The starting design is a nanobody set against a helical face and neighbouring loops of a bacterial DUF1904 family protein. All structures and binding effects here are computed; none come from measurements.

Target: MPFIRFHGFDEGFLKSFSPLLKQQLSVIMGVHENIVKIELVSSQPISDLPKYVEILMFPRPQEAHDVIAKWLNDQLEQRGFPKTHIFFVLLAPSLYYKEGKPLVNYTYAEWPAMKT

Starting nanobody: QVQLVESGGGLVQAGGSLRLSCAASGNINRIGRVGWYRQTPGSQRELVATINGFGSTDAGNTNYVDSVKGRFTISGDNAKNTVYLQMSSLKPEDTAVYYCNLLEFGVKTGKLYSYWGQGTQVTVSS

Structure prediction before any mutation:
């Protein structure tokens, strides 16, 4: 279900970046590639804003979120967008509705335990 | 390095069943997707089924091409680093070499690594 919402980017960049983003994030998140949704958000800044990315997804262990954020940051830096802010908006599956019905019994691929 | 070995192929009559296995060995971090692909001579490999990680068989964790839905089931066994394809109600059109693929995310490198097995022949006689 992830929605990846980009703020302060241009459409041309996102169209060229989207195939890689969908492929790699789907593997990291353990979801089908076709459900990774990418949006460009148009807004009027009132104050000085950094470029930023909102990631709307179901919760994962902290390690998974760390891997996602680091990967996305590194990809954006390599493509000319350093100093991008990345944050998560976490949703409960029971509050996610398709055709008026909540996702019940939704499960994720297990994330490997990190050793200390 | 990761190595994949497929097994379980063979000759079977239409309507029959086979179970393919894909055993992974080497340094596996399990942040990845395993897929079964099939190929006939003169064609590109086509996706059959995927499972994310070696994990759950729930619908959110697996995916199937339409032509095999309801007939094939992909599943995993994390303890054995093995992924299975249970094939039922086999048709002559299912005749192909079946390949296992692992896409694994390298945490330190930030890159996907793709590994393929040698393939196993499945032949469905009419």
């Amino acid at each position: 279900m992830p929605f990846i919402r980009f703020h302060g980017f241009d459409e041309g960049f996102l169209k060229s970046f989207s195939p890689l983003l969908k492929q790699q994030l789907s593997v990291i998140m353990g979801v089908h590639e076709n459900i990774v949704k990418i949006e460009l958000v148009s807004s009027q800044p009132i104050s000085d804003l950094p470029k930023y990315v909102e990631i709307l997804m179901f919760p994962r262990p902290q390690e998974a979120h760390d891997v996602i954020a680091k990967w996305l940051n590194d990809q954006l830096e390599q493509r000319g967008f350093p100093k991008t802010h990345i944050f998560f908006v976490l949703l409960a599956p029971s509050l996610y509705y398709k055709e008026g019905k909540p996702l019940v019994n939704y499960t994720y691929a297990e994330w490997p335990a990190m050793k200390t | 390095q990761v190595q994949l070995v497929e097994s379980g192929g063979g000759l079977v009559q239409a309507g029959g069943s086979l179970r393919l296995s894909c055993a992974a060995s080497g340094n596996i971090n399990r942040i990845g997707r395993v897929g079964w692909y099939r190929q006939t001579p003169g064609s590109q490999r086509e996706l059959v089924a995927t499972i994310n990680g070696f994990g759950s068989t729930d619908a959110g964790n697996t995916n199937y091409v339409d032509s095999v839905k309801g007939r094939f089931t992909i599943s995993g066994d994390n303890a054995k680093n093995t992924v299975y394809l249970q094939m039922s109600s086999l048709k002559p059109e299912d005749t192909a070499v079946y390949y296992c693929n692992l896409l694994e995310f390298g945490v330190k490198t930030g890159k996907l690594y793709s590994y393929w097995g040698q393939g196993t022949q499945v032949t469905v006689s009419s």

Numbering is sequential along each chain, not by antibody convention. The binder's CDR3 covers the helices through Phe105, Gly110 and Leu112, while CDR1 and CDR2 reach mainly toward the loops. Every substitution is in the binder, and each mutant is compared with the parent, the best design so far.

## Positions 33 and 58

Q: Does changing arginine 33 to serine and aspartate 58 to tryptophan improve predicted binding?

A: No, it declines sharply, and no reliable pose emerges. In the parent, CDR1's Arg33 hydrogen-bonds to the target's Ser26 and Val31 backbone, and CDR2's Asp58 to target Thr107. Serine may be too short, or tryptophan too bulky.

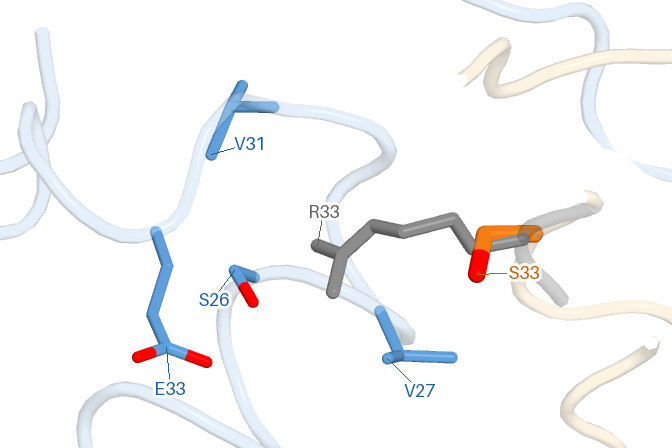
Arginine 33 to serine, overlaid on the parent's pose near target Ser26, Val31 and Glu33, with old side chains gray, new ones orange and target residues blue. In every panel, a dashed line is a polar contact in that particular model; a bond that most other predictions lack is treated as absent in the text.

## Positions 105 and 111

Q: Would changing phenylalanine 105 to arginine and lysine 111 to arginine weaken or strengthen binding?

A: Weaken it greatly, the prediction says, leaving the placement uncertain. Lys111 only grazes target Gln24, but Phe105 rests against target Ile28, Val67 and Trp71. That hydrophobic patch probably suits a charge poorly.

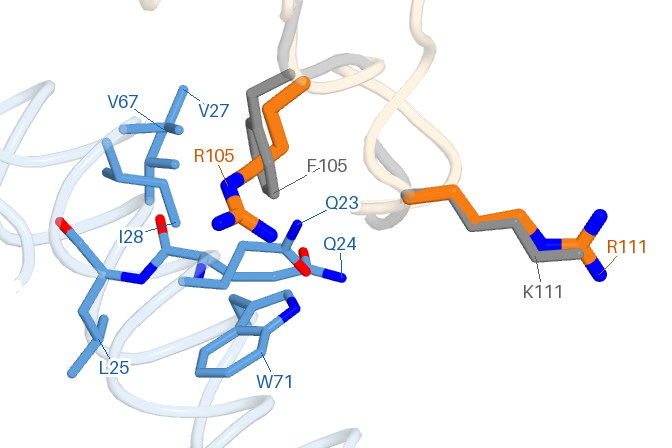
Arginines 105 and 111, overlaid on the parent's pose near target Gln24, Ile28, Val67 and Trp71.

## Positions 33 and 112

Q: Is changing arginine 33 to threonine and leucine 112 to aspartate harmful or helpful?

A: Very harmful, as modelled, with no dependable pose. Threonine likely lacks the reach for Arg33's hydrogen bonds, and aspartate puts a charge where Leu112 lies along target Gln23, Gln24 and Val27.

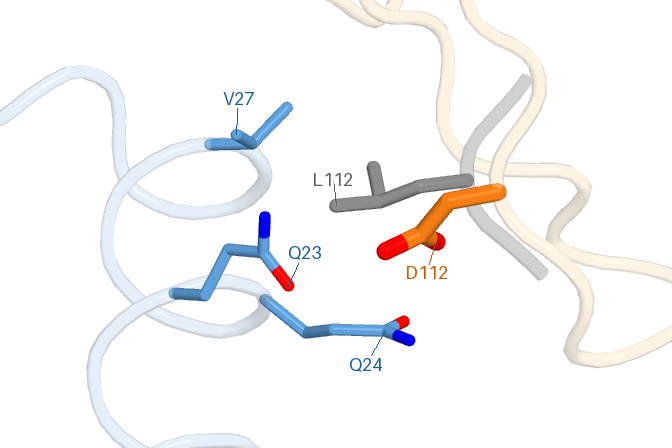
Leucine 112 to aspartate, overlaid on the parent's pose beside target Gln23, Gln24 and Val27.

## Positions 30 and 31

Q: Is the mutant with arginine 30 to valine and isoleucine 31 to tyrosine predicted to bind more strongly?

A: No, more weakly, and its pose is unclear. In CDR1, Arg30 skims target Pro112, while Ile31 nestles against target Trp111 and Pro112. A tyrosine ring may crowd that spot.

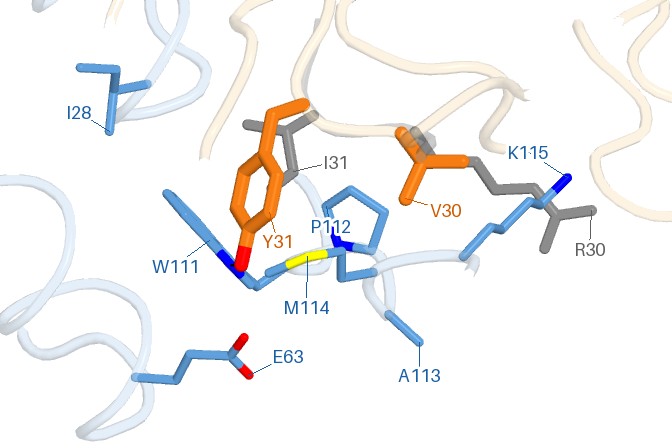
Valine 30 and tyrosine 31 near target Trp111 and Pro112.

## Positions 30, 59, 103 and 112

Q: Does predicted binding improve with arginine 30 to tyrosine, alanine 59 to arginine, leucine 103 to valine and leucine 112 to tyrosine?

A: No, it falls steeply, and the pose is unresolved. Leu112 has the most contact to lose, since Arg30 and Leu103 only brush the target and Ala59 makes no consistent contact. Still, no single cause can be separated out.

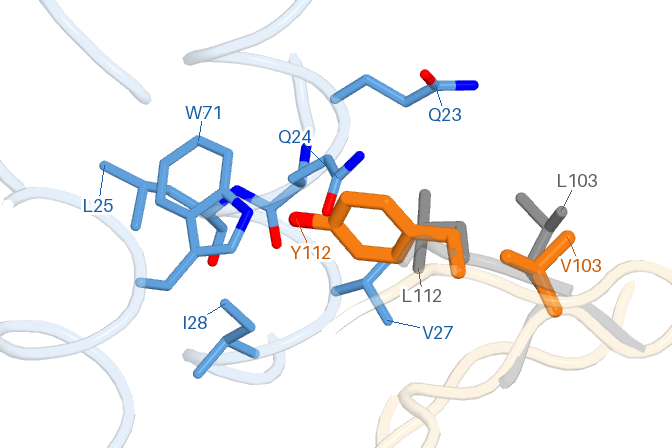
Tyrosine 112 and valine 103, overlaid on the parent's pose near target Gln23, Gln24 and Val27.

## Positions 33 and 52

Q: Would changing arginine 33 to glutamate and asparagine 52 to histidine make binding weaker or stronger?

A: Much weaker, by prediction, with no trustworthy placement. The target's own Glu33 lies near binder position 33 and could repel a glutamate. Histidine may also disturb CDR2, where Asn52 hydrogen-bonds to the target's Gly30 backbone.

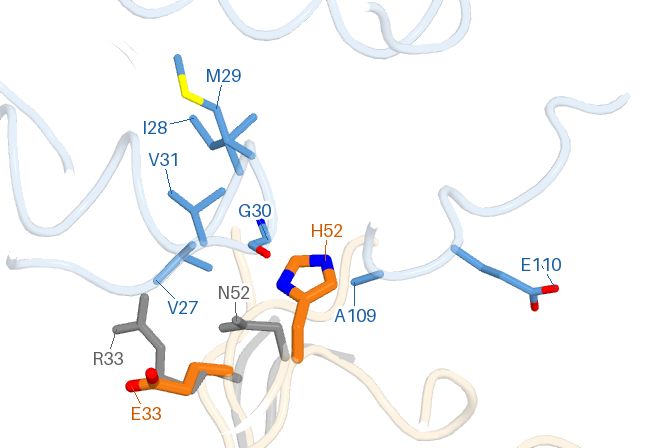
Histidine 52 and glutamate 33, overlaid on the parent's pose near target Gly30 and Val31.

## Positions 31 and 110

Q: Is changing isoleucine 31 to leucine and glycine 110 to leucine harmful or helpful?

A: Neither, in the prediction, so the parent stays. Leu31 keeps isoleucine's partners. Position 110 trades a backbone hydrogen bond to target Trp71 for side-chain contact with target Lys70 and Trp71. The binder's Arg33 gains a salt bridge to target Glu33, and its Val107 meets target Met114, without net benefit.

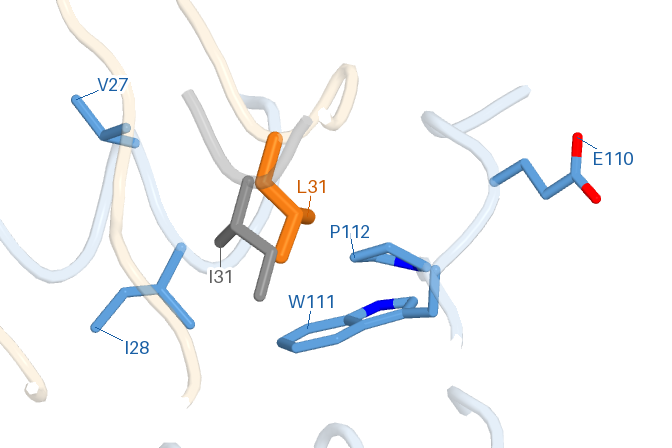
Isoleucine 31 to leucine beside target Trp111 and Pro112.

## Positions 52 and 110

Q: Is the mutant with asparagine 52 to aspartate and glycine 110 to aspartate predicted to bind more strongly?

A: No, far more weakly, and no pose is convincing. Aspartate lacks the side-chain donor that Asn52 may offer the target's Gly30 backbone, and a charge beside target Trp71 could be costly.

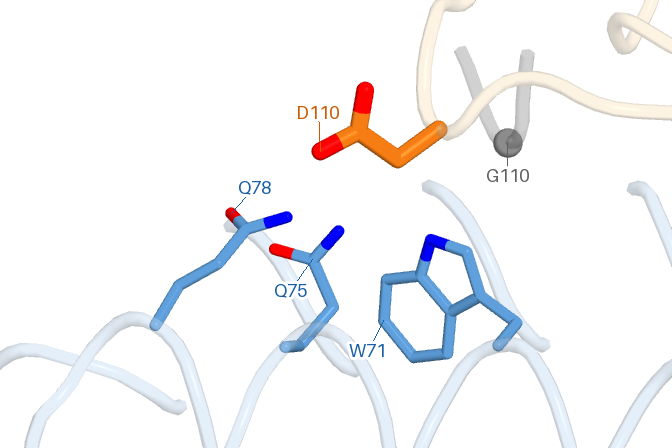
Glycine 110 to aspartate, overlaid on the parent's pose near target Trp71, Gln75 and Gln78.

## Positions 58 and 110

Q: Does changing aspartate 58 to serine and glycine 110 to leucine improve predicted binding?

A: Yes, and this mutant becomes the parent. Leu110 again lies against target Lys70 and Trp71. Ser58 gives up the hydrogen bond to target Thr107, and the binder's Asn52 shifts its backbone partner from target Gly30 to Val31. Leu110 brought no gain alongside Leu31, so either Ser58 helps here or Leu31 masked a benefit there.

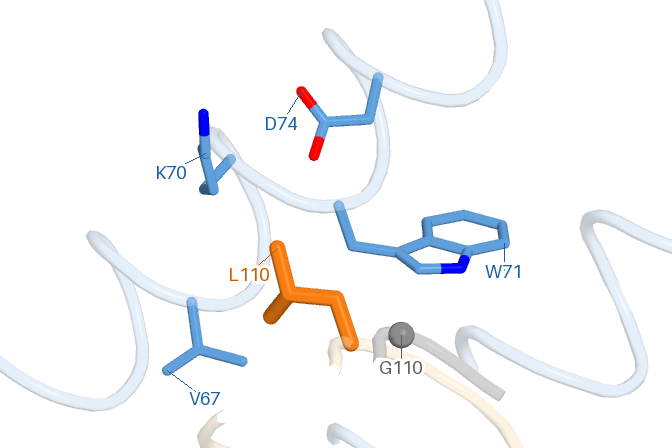
Glycine 110 to leucine near target Val67, Lys70 and Trp71.

## Positions 31 and 58

Q: Would changing isoleucine 31 to threonine and serine 58 to arginine weaken or strengthen binding?

A: Weaken it, the model suggests, with the pose in doubt. Threonine offers target Trp111 and Pro112 less hydrophobic surface, and arginine adds bulk and charge where Ser58 only skims target Thr107.

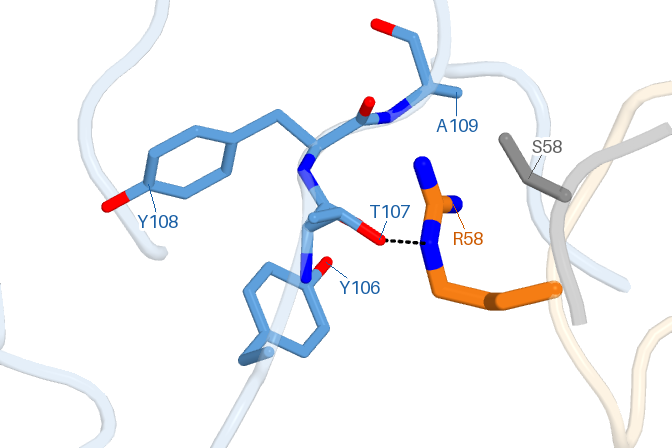
Serine 58 to arginine near target Thr107 and Tyr108.

## Positions 58 and 105

Q: Is changing serine 58 to tyrosine and phenylalanine 105 to isoleucine harmful or helpful?

A: Severely harmful, as computed, and no clear pose remains. Isoleucine is hydrophobic but may not fill the patch at target Trp71 as a flat ring does. Tyr58 could equally be responsible.

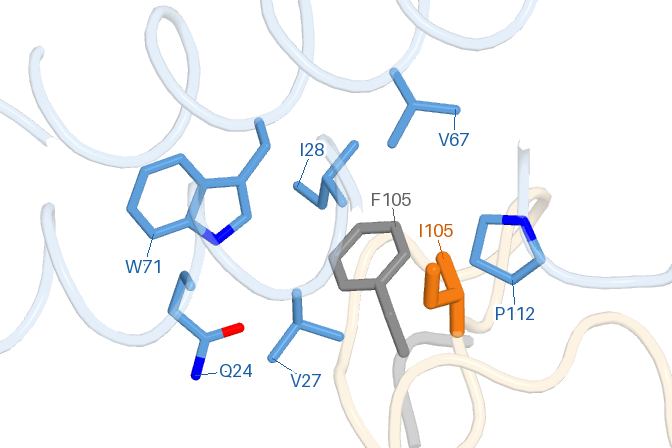
Phenylalanine 105 to isoleucine near target Ile28, Val67 and Trp71.

## Positions 32 and 58

Q: Is the mutant with glycine 32 to leucine and serine 58 to asparagine predicted to bind more strongly?

A: No, much more weakly, without a settled pose. Gly32 only grazes target Val27, and Ser58 target Thr107, so lost contacts explain little. Leucine might distort CDR1.

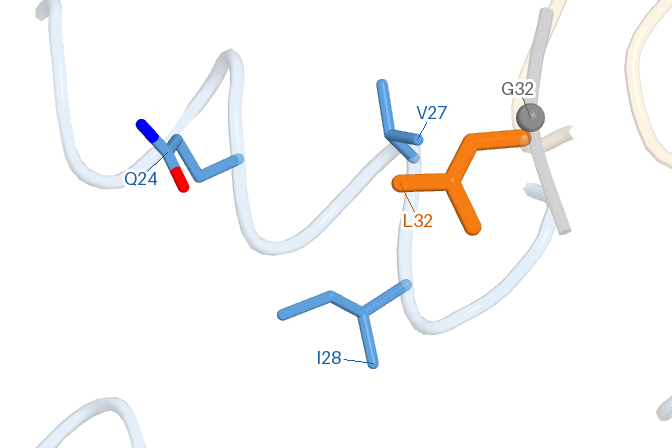
Glycine 32 to leucine, overlaid on the parent's pose near target Gln24, Val27 and Ile28.

## Positions 30 and 31 again

Q: Does predicted binding improve with arginine 30 to serine and isoleucine 31 to leucine?

A: No, it declines. Ser30 keeps arginine's contact with target Pro112, but Leu31 loses target Trp111 and only brushes target Glu110 and Pro112. Leucine held its place earlier, so its fit may depend on its neighbours.

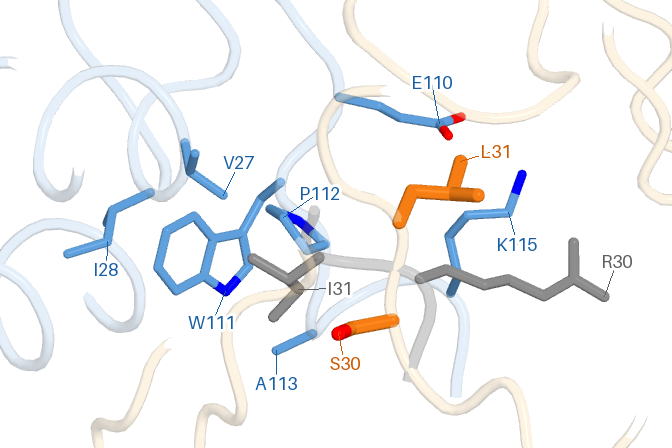
Leucine 31 and serine 30 near target Glu110, Trp111 and Pro112.

## Positions 58 and 112

Q: Would changing serine 58 to glycine and leucine 112 to methionine make binding weaker or stronger?

A: Neither; the predictions are roughly equal, and the parent stays. Gly58 drops the faint contact with target Thr107. Met112 keeps target Gln24 and Val27 but loses Gln23, suggesting that a similar hydrophobic chain can stand in.

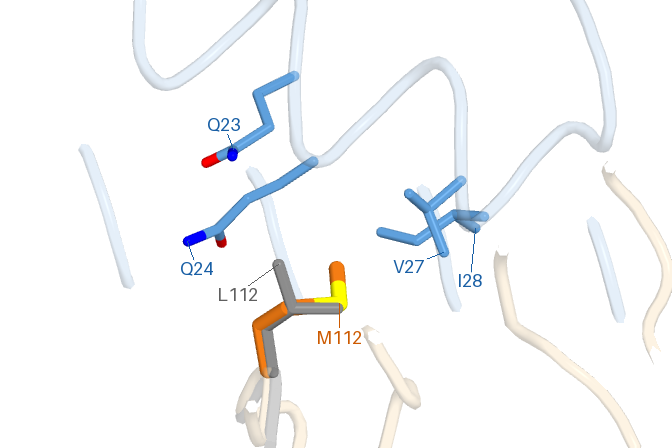
Leucine 112 to methionine beside target Gln23, Gln24 and Val27.

## Positions 30, 32, 56 and 57

Q: Is it harmful or helpful to change arginine 30 to proline, glycine 32 to asparagine, serine 56 to arginine and threonine 57 to arginine?

A: Helpful, as modelled, and this becomes the parent. Unlike serine, Arg56 in CDR2 reaches the target, hydrogen-bonding to its Glu110 backbone and touching its Pro112. Pro30 and Asn32 keep their predecessors' contacts, and Arg57 shows no consistent one.

Elsewhere, the binder's Ile31 gains target Val27 and Ile28, and its Asn61 bonds to the target's Gly30 backbone, while Asn52 loses target Val31 and Leu110 loses target Trp71. No single substitution can take the credit.

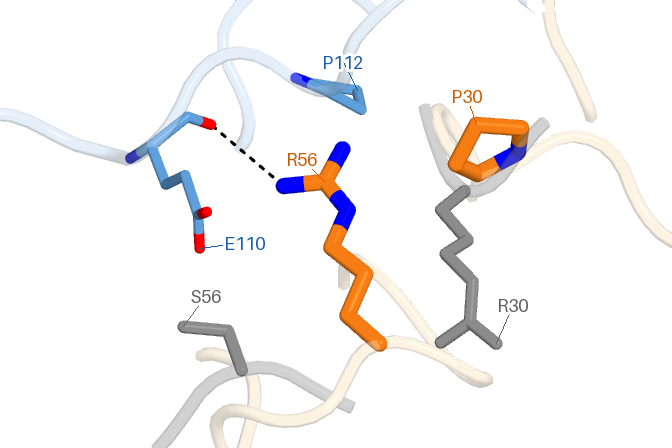
Proline 30 and arginine 56 near target Glu110 and Pro112.

## Positions 29 and 106

Q: Is the mutant with asparagine 29 to glycine and glycine 106 to aspartate predicted to bind more strongly?

A: Yes, and it becomes the parent. Neither position holds a lasting contact before or after, so the effect may come through the shapes of CDR1 and CDR3. The binder's Val107 gains target Val67, while its Arg56 leaves target Pro112.

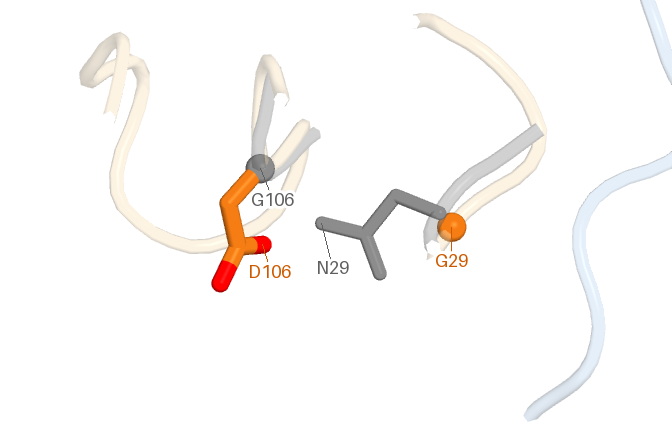
Glycine 29 and aspartate 106, with no target residue close enough to draw.

## Positions 31, 52, 110 and 112

Q: Does predicted binding improve with isoleucine 31 to valine, asparagine 52 to aspartate, leucine 110 to methionine and leucine 112 to asparagine?

A: No, it drops sharply, and the nanobody adopts a different pose. Val31 leaves target Trp111 and Pro112 for Gln24 and Trp71, and Asp52 moves from target Gly30 to Leu20. Met110 adds target Asp66 and Val67, while Asn112 abandons its helix to hydrogen-bond with target Asp74. These contacts apparently cannot replace the old ones.

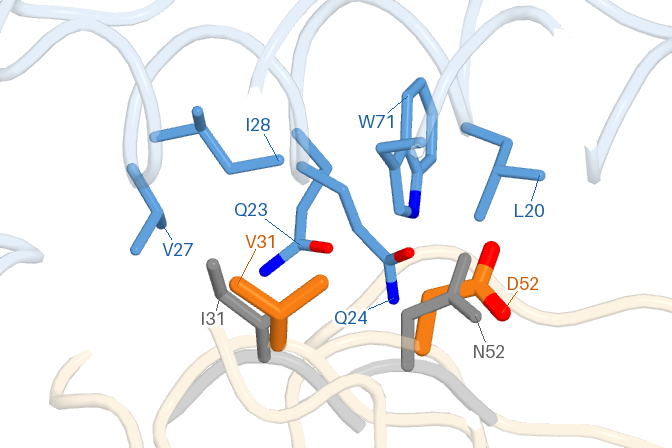
Valine 31 and aspartate 52 near target Leu20, Gln24 and Trp71, with the parent overlaid on the new pose.

## What the target wants

The best design carries Gly29, Pro30, Asn32, Arg56, Arg57, Ser58, Asp106 and Leu110. Its interface is confidently modelled, and it is predicted to bind far better than the start.

Final nanobody: QVQLVESGGGLVQAGGSLRLSCAASGNIGPINRVGWYRQTPGSQRELVATINGFGRRSAGNTNYVDSVKGRFTISGDNAKNTVYLQMSSLKPEDTAVYYCNLLEFDVKTLKLYSYWGQGTQVTVSS

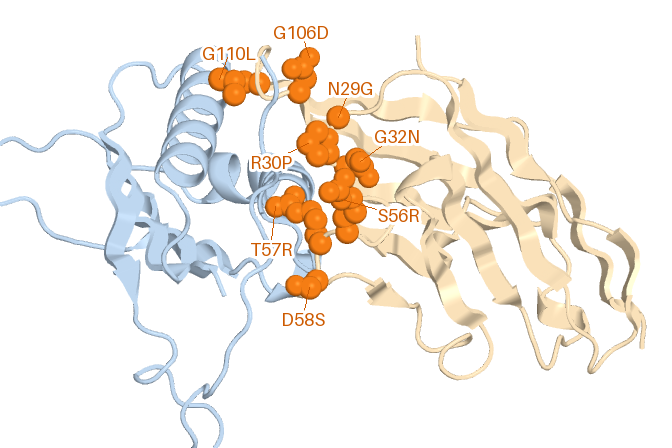
The final complex, with the target pale blue, the binder pale orange and changed side chains as orange spheres.

The predictions favor a hydrophobic core on the binder: an aromatic Phe105 against target Ile28, Val67 and Trp71, Ile31 between target Val27, Ile28, Trp111 and Pro112, and leucine or methionine at 112 along target Val27. The binder's Leu103, Val107 and Leu110 extend this surface.

Around it, they favor long or neutral hydrogen-bond donors. The binder's Arg33 engages target Ser26, Val31 and Glu33, and its Asn52 sits by target Gly30. In the final model, Arg57 also bonds to the target backbone at Val27, Ile28, Met29 and Glu110, though it had no consistent contact when introduced.

They favor a small residue at binder position 58 and disfavor shortening Arg33, replacing Phe105, or placing aspartate at 52, 110 or 112. Because every mutant combines substitutions, each of these preferences remains an inference.